# Antibody mutations at the surface of a DUF5348 protein

The binder covers a patch of β-strands and adjoining loops on a DUF5348 domain-containing protein from Eubacteriales. It is an antibody Fv, and its heavy and light chains both reach this surface through their complementarity-determining regions (CDRs).

Target sequence: MKLGLCAEDAVTHNLTVVWTGLDAGELKEGEQLEIQVAGHWIEVELERDPDGGWSWRDLETGWSLKRTDVAPVSVRKIDA

Starting design: VH: QITLKESGPTLVKPTQTLTLTCTFSGFSLSDGGEEDSWIRQPPGKALEWLASIFLKDEKSYNPSLKSRLTVTKDTSKNQVVLTMTNMDPVDTATYYCARRLGGKSSYWGQGTLVTVSS VL: DIQMTQSPSSLSTSVGDRVTITCRASQDIDGWLAWYQQKPGKAPKLLIYDADNLASGVASRFSGSGSGTDFTFTISSLQPEDVATYFCQQVDAFTSTFGQGTKLEIK

Computed backbone of the complex, before any changes:
Amino acid sequence: MKLGLCAEDAVTHNLTVVWTGLDAGELKEGEQLEIQVAGHWIEVELERDPDGGWSWRDLETGWSLKRTDVAPVSVRKIDA
Amino acid sequence: QITLKESGPTLVKPTQTLTLTCTFSGFSLSDGGEEDSWIRQPPGKALEWLASIFLKDEKSYNPSLKSRLTVTKDTSKNQVVLTMTNMDPVDTATYYCARRLGGKSSYWGQGTLVTVSS
Amino acid sequence: DIQMTQSPSSLSTSVGDRVTITCRASQDIDGWLAWYQQKPGKAPKLLIYDADNLASGVASRFSGSGSGTDFTFTISSLQPEDVATYFCQQVDAFTSTFGQGTKLEIK
Repeated sequence: MKLGLCAEDAVTHNLTVVWTGLDAGELKEGEQLEIQVAGHWIEVELERDPDGGWSWRDLETGWSLKRTDVAPVSVRKIDA
Repeated sequence: QITLKESGPTLVKPTQTLTLTCTFSGFSLSDGGEEDSWIRQPPGKALEWLASIFLKDEKSYNPSLKSRLTVTKDTSKNQVVLTMTNMDPVDTATYYCARRLGGKSSYWGQGTLVTVSS
Repeated sequence: DIQMTQSPSSLSTSVGDRVTITCRASQDIDGWLAWYQQKPGKAPKLLIYDADNLASGVASRFSGSGSGTDFTFTISSLQPEDVATYFCQQVDAFTSTFGQGTKLEIK
């Protein structure tokens, strides 16, 4: 599984991904993946905010990006 | 035992917007994700994928047609709707909806011929 | 965008013959490829999923193989009811594409 489409579940507000091959699931706090932002792939870690929302922590810079500000559709697994 | 049926106009004038509805009857049980798709086939030609919508409202569009397409899903009505703007005679085709389930199942509607002509 | 090149475009052969159809992807799609059969006036029917798995209810004379960019669909012994057009579909990227099709006829 390499490429996925990310969405927010309308009921739970958890983040979901459908991966290639229709394998589907929820992203968990602490999960590391790449998100596509403005055509570029960024390695991030999913963080649970104190208010119950989600943020992406950029693994290179350490900056956290609120999902309300950065809501990527395309994601992919970090592979070696 | 899932059945899909396409509905909408069969004749559309150039520049008009086409709206097609896929209605699902019966039930499907998925062990994984599901994908609802719109595919068209001009008479005598190859299949062309248009758009997909996945179980949690994830969407994907044919890049060549993306600016003209919108797909939505209304789970309360068991419907998936395709909107295609600025129709042209080259868009004359049979339009299918289909559902692919994780594992090994693919279900197709019968198709509806849409003719784009003055 | 992933291009699927299918060959041959048409094929005429005899009942009982082995039939081979190929698809080549413009990039590595791992094993995320399906094969369909379409008869005139009908919707396509899924035969093979994930490159080499037989779909439910499909006759065992149909098979698929390959990974990466090169994929093969085989009918081990052609039957009269197998006259149809066959398509491959890549399902790796969420921007799916079909091959142009192979029209299979009986001599």

All structures and binding effects here are computed, and none is measured. Numbering is sequential along each chain and follows no antibody scheme. Each mutant is built from and compared with the baseline, the best design so far.

## Heavy p.Gly33Ile

Heavy Gly33 in CDR-H1 shares a backbone-to-backbone hydrogen bond with target Leu22. What happens when it becomes isoleucine?

Prediction: Predicted affinity is lower, and the starting design remains the baseline. The mutant cannot be placed reliably on the target. A branched side chain may hinder the loop shape that this bond requires.

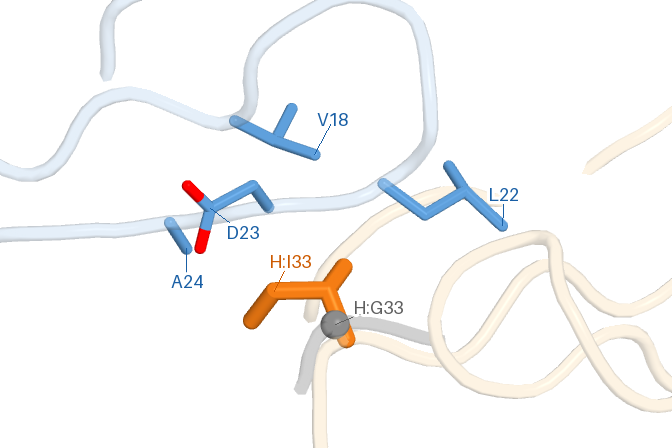
Heavy p.Gly33Ile near target Val18, Leu22, Asp23 and Ala24, with the old residue gray, the new one orange and the target blue. Only one of the repeated predictions is pictured each time, with dashes for its possible hydrogen bonds; some don't hold up in repeat predictions, and the text doesn't count them.

## Light p.Val91Gln

Light Val91 in CDR-L3 only grazes target Thr20. How does a polar glutamine fare here?

Prediction: Predicted binding is essentially unchanged, and valine stays. Glutamine makes the same marginal contact, which suggests that neither side chain contributes much to the interface.

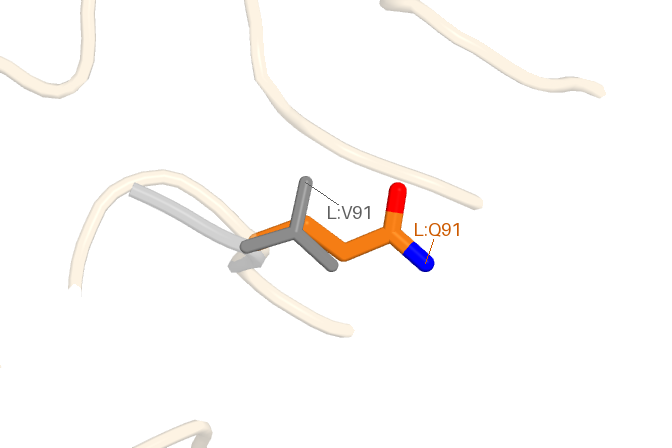
Light p.Val91Gln, with no target residue close enough to show.

## Heavy p.Glu34Val

Heavy Glu34 in CDR-H1 has only slight contact with target Leu22. What does valine do in its place?

Prediction: The mutation is expected to hurt and is dropped. Its binding pose is uncertain, and the slight original contact does not explain the loss.

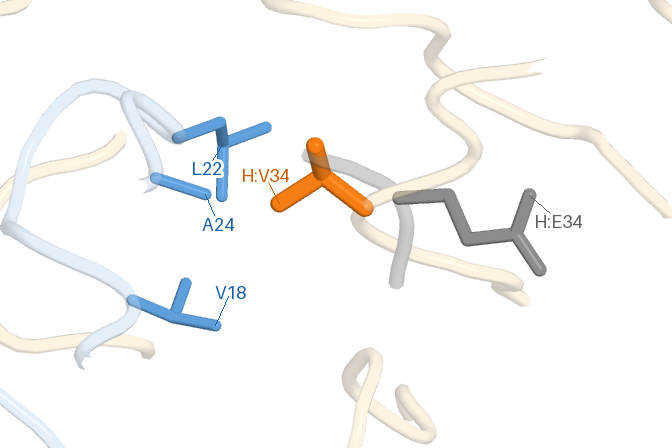
Heavy p.Glu34Val beside target Val18, Leu22 and Ala24.

## Heavy p.Glu58Ala/p.Lys59Val

In CDR-H2, heavy Glu58 lies against target Leu5, Ala7 and Val18, while heavy Lys59 brushes target Leu5. What if they become alanine and valine, respectively?

Prediction: Predicted binding is improved, and this mutant becomes the baseline. Neither new residue keeps a steady hold on the target, but heavy Leu55 gains contact with target Leu5, Cys6 and Val18. Hydrogen bonds from heavy Gly33 to target Leu22 and from light Asp92 to target Thr20 disappear, and heavy Lys56 leaves target Thr16.

Burying charge against nonpolar residues is costly, so removing it may account for the gain. Neither mutation can be credited alone.

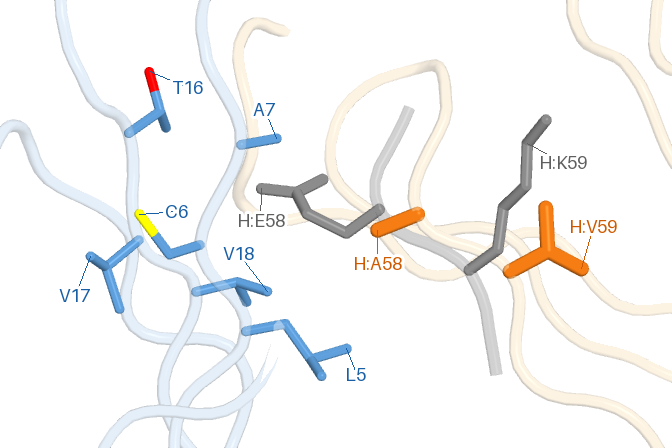
Heavy p.Glu58Ala/p.Lys59Val with target Leu5 to Ala7 and Thr16 to Val18.

## Heavy p.Val59Lys / light p.Gly31Asp

Neither heavy Val59 nor light Gly31 in CDR-L1 contacts the target consistently. What follows from restoring lysine at the first and placing aspartate at the second?

Prediction: Predicted affinity is much lower, so the baseline holds. The lysine skims target Leu5, and the aspartate finds no steady partner. Heavy Gly33 regains its bond to target Leu22 and heavy Ala58 meets target Leu5, but heavy Leu55 loses target Leu5 and Cys6. Charge near the nonpolar patch or the loss of a flexible glycine could be responsible.

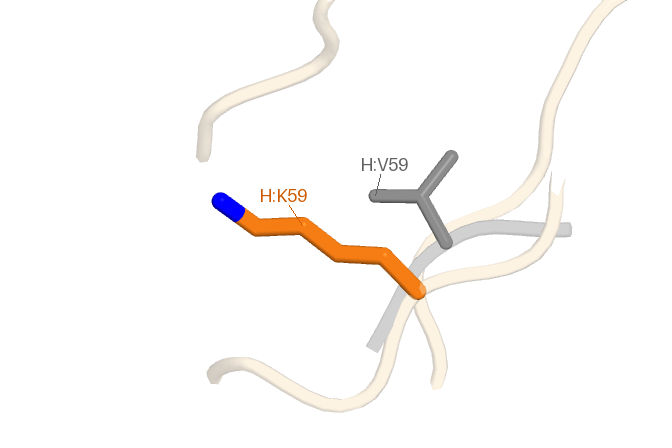
Heavy p.Val59Lys, with no target residue near enough to draw.

## Heavy p.Leu55Val / light p.Asp52Ser

Heavy Leu55 in CDR-H2 rests on target Leu5, Cys6, Ala7 and Val18, whereas light Asp52 in CDR-L2 has no lasting target contact. How do valine and serine, respectively, compare?

Prediction: This mutant is expected to be a far weaker binder and is set aside. No dependable pose emerges. The shorter valine may fail to reach the strands, though the serine could also contribute.

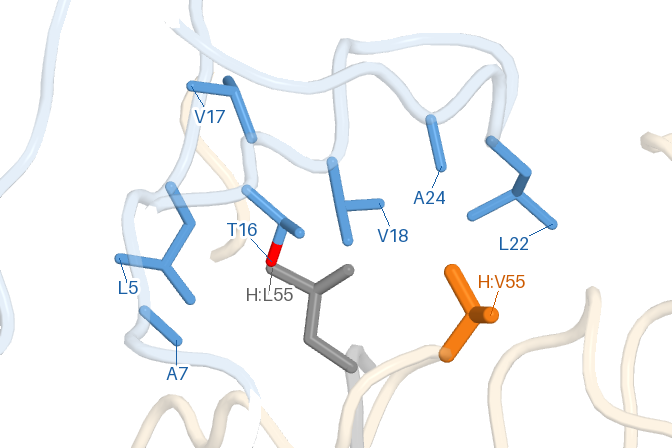
Heavy p.Leu55Val among target residues including Leu5, Ala7, Val18 and Leu22.

## Heavy p.Phe54Leu

The ring of heavy Phe54 in CDR-H2 sits against target Leu5 and Leu22. What is the effect of leucine here?

Prediction: The predicted effect is strongly negative, and phenylalanine stays. The complex cannot be modelled with confidence. Leucine is also hydrophobic, so the ring's size and flat shape probably matter.

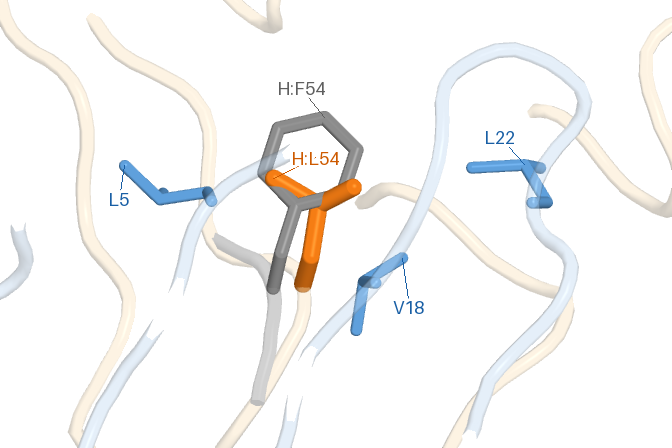
Heavy p.Phe54Leu with target Leu5, Val18 and Leu22.

## Heavy p.Glu35Phe

Heavy Glu35 in CDR-H1 leans on target Leu22. What if phenylalanine faces that leucine instead?

Prediction: Predicted binding is greatly reduced, leaving the baseline as it is. With no trustworthy pose, the cause is unclear. The ring may be too bulky for this space despite its nonpolar neighbour.

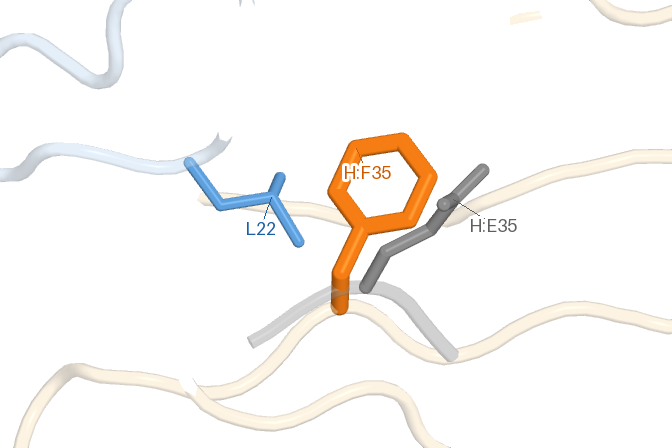
Heavy p.Glu35Phe laid onto the baseline's pose, beside target Leu22.

## Heavy p.Glu35Ser/p.Asp57Pro

Heavy Glu35 contacts target Leu22, while heavy Asp57 in CDR-H2 has no stable target partner. What comes of a small serine at the first and proline at the second?

Prediction: The pair is expected to hurt badly and is not kept. Its placement on the target is unresolved. Serine may give up useful packing, or proline may distort CDR-H2, and the two effects cannot be separated.

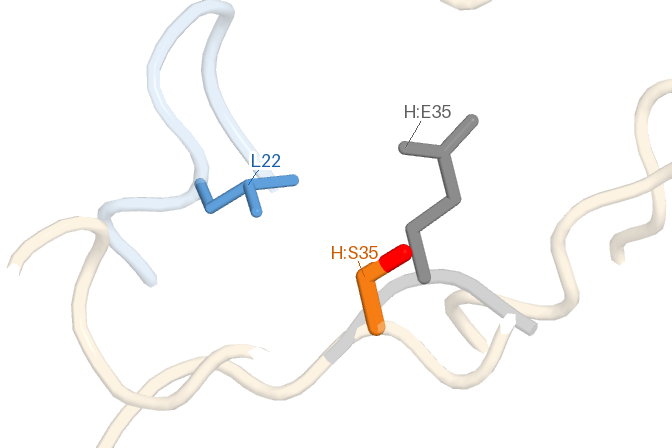
Heavy p.Glu35Ser next to target Leu22.

## Light p.Ala93Ile

Light Ala93 in CDR-L3 is just within reach of target Leu3 and Thr20. How does the larger isoleucine fare?

Prediction: Predicted affinity is far lower, so alanine remains. Isoleucine reaches target Gly4, Leu5 and Val18, and light Asp92 gains a hydrogen bond to target Thr20. However, light Phe94 trades target Gly4 for Ser74, and heavy Leu55 loses target Leu5 and Cys6. The added bulk seems to compete for surface that other binder residues already cover.

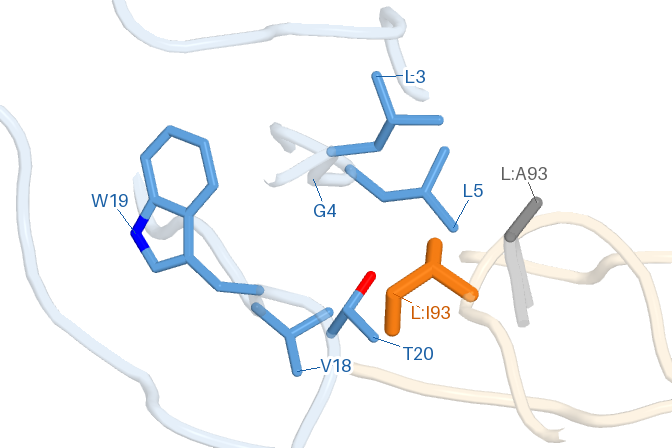
Light p.Ala93Ile with target Leu3 to Leu5 and Val18 to Thr20.

## Light p.Asp92Tyr

Light Asp92 in CDR-L3 makes only glancing contact with target Thr20. What changes with tyrosine?

Prediction: Predicted affinity is higher, and tyrosine joins the baseline. It lies against target Leu3, hydrogen-bonds to the backbone of target Met1 and uses its own backbone to bond with target Thr20. A long aromatic side chain with a polar tip plausibly suits this loop region, which offers both a leucine and accessible backbone.

Elsewhere, heavy Gly33 recovers its bond to target Leu22, and heavy Lys56 forms a salt bridge with target Asp9. Heavy Leu55 exchanges target Leu5 and Cys6 for Ala24, and light Phe94 loses target Thr20.

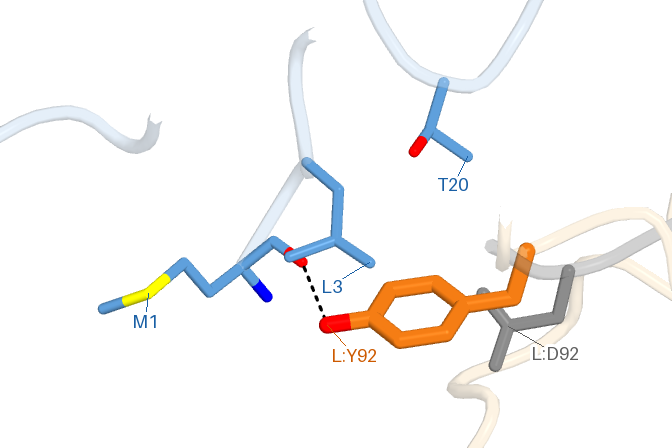
Light p.Asp92Tyr beside target Met1, Leu3 and Thr20.

## Light p.Tyr92His

Light Tyr92 now engages target Met1, Leu3 and Thr20. How does histidine, another aromatic residue, compare?

Prediction: The mutant is expected to be a weaker binder, and tyrosine is retained. Histidine holds none of those contacts steadily. The salt bridge from heavy Lys56 to target Asp9 breaks, light Trp32 leaves target Lys2, and heavy Leu55 swaps target Ala24 for Thr16. The smaller, more polar ring probably cannot span the same site.

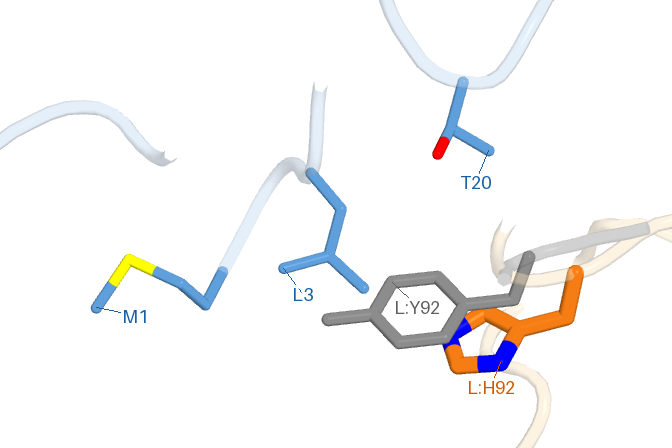
Light p.Tyr92His beside target Met1, Leu3 and Thr20.

## Heavy p.Asp57Lys

Heavy Asp57 sits at the fringe of target Ala7, Glu8, Asp9 and Ala10. What does reversing its charge with lysine do beside this acidic stretch?

Prediction: The predicted effect is negative, and aspartate stays. Lysine forms a salt bridge with target Asp9 and contacts target Thr16, so the contacts do not explain the result.

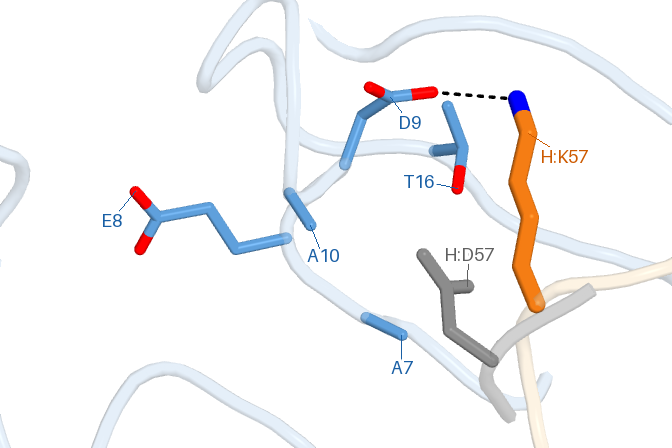
Heavy p.Asp57Lys with target Ala7 to Ala10 and Thr16.

## Light p.Phe94Tyr

Light Phe94 in CDR-L3 nestles among target Leu3, Gly4, Leu5, Val18 and Trp19. What happens when tyrosine adds a hydroxyl to the ring?

Prediction: Predicted binding is sharply reduced, and the baseline stands. Tyrosine hydrogen-bonds to the backbone of target Leu3, Val18 and Thr20. It still lies against target Leu3, Gly4 and Leu5 but no longer against Val18 and Trp19, while heavy Leu55 loses target Ala24. The new bonds probably fail to repay the lost packing and the cost of stripping water from the hydroxyl.

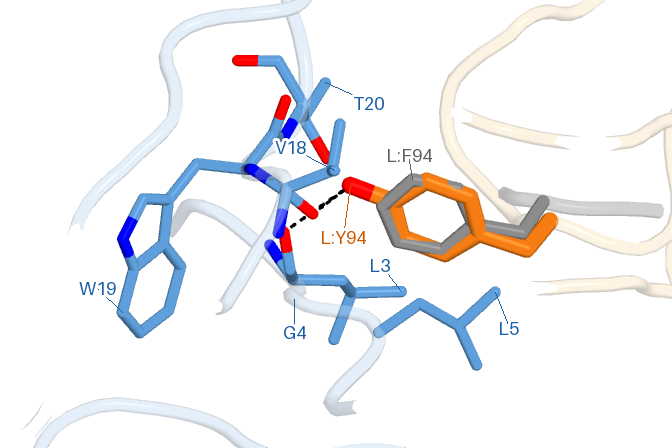
Light p.Phe94Tyr with target Leu3 to Leu5 and Val18 to Thr20.

## Heavy p.Ala58Ile

Heavy Ala58 in CDR-H2 rests against target Leu5. What does isoleucine do at this position?

Prediction: The mutation is expected to help and enters the baseline. Isoleucine covers target Leu5, Ala7, Thr16, Val18 and Pro72, although heavy Phe54 loses target Leu5. It likely fills space that alanine leaves open, without the charge of the original glutamate.

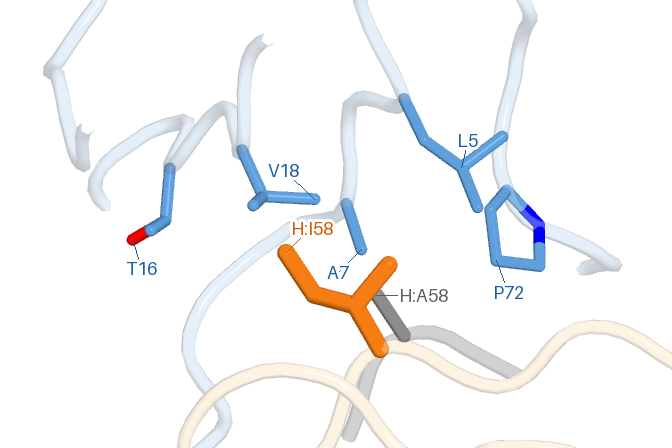
Heavy p.Ala58Ile with target Leu5, Ala7, Thr16, Val18 and Pro72.

## Heavy p.Glu58Ile/p.Lys59Val / light p.Asp92Tyr

The best design overall carries these three changes from the start. Its predicted affinity is much higher than the starting design's, and its interface is modelled with confidence.

Final design: VH: QITLKESGPTLVKPTQTLTLTCTFSGFSLSDGGEEDSWIRQPPGKALEWLASIFLKDIVSYNPSLKSRLTVTKDTSKNQVVLTMTNMDPVDTATYYCARRLGGKSSYWGQGTLVTVSS VL: DIQMTQSPSSLSTSVGDRVTITCRASQDIDGWLAWYQQKPGKAPKLLIYDADNLASGVASRFSGSGSGTDFTFTISSLQPEDVATYFCQQVYAFTSTFGQGTKLEIK

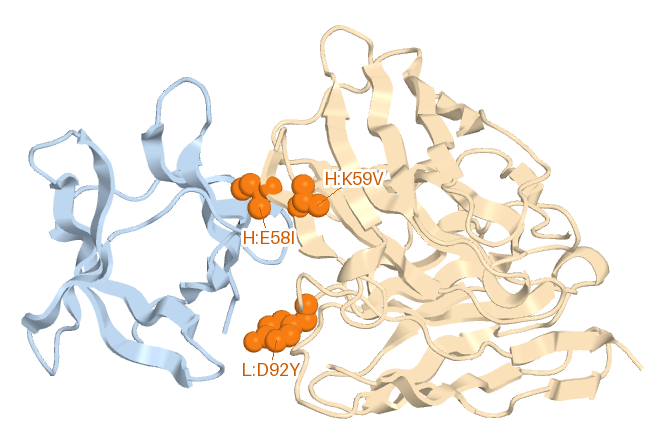
The final complex, with the target pale blue, the binder pale orange and side chains that differ from the start as orange spheres.

## What does this target want from a binder?

The predictions favor well-fitted nonpolar side chains over target Leu5, Val18 and Leu22: isoleucine at heavy 58 and phenylalanine at heavy 54 and light 94. Leucine at heavy 55 and valine at heavy 59 also appear suitable, though that evidence comes only from paired mutations.

Around this core, they favor tyrosine at light 92 to reach the target's N-terminus, and glycine at heavy 33 for backbone pairing with target Leu22. Heavy Glu35 and Arg100 also flank that leucine, light Trp32 covers target Lys2, Thr20 and Gly21, and heavy Lys56 pairs with target Asp9.

They disfavor extra bulk at heavy 33, heavy 35 and light 93, a hydroxyl on light Phe94, valine at heavy 34 and lysine at heavy 57. An added hydrogen bond or salt bridge does not by itself raise predicted affinity, so each new contact should be weighed against the packing it may disturb.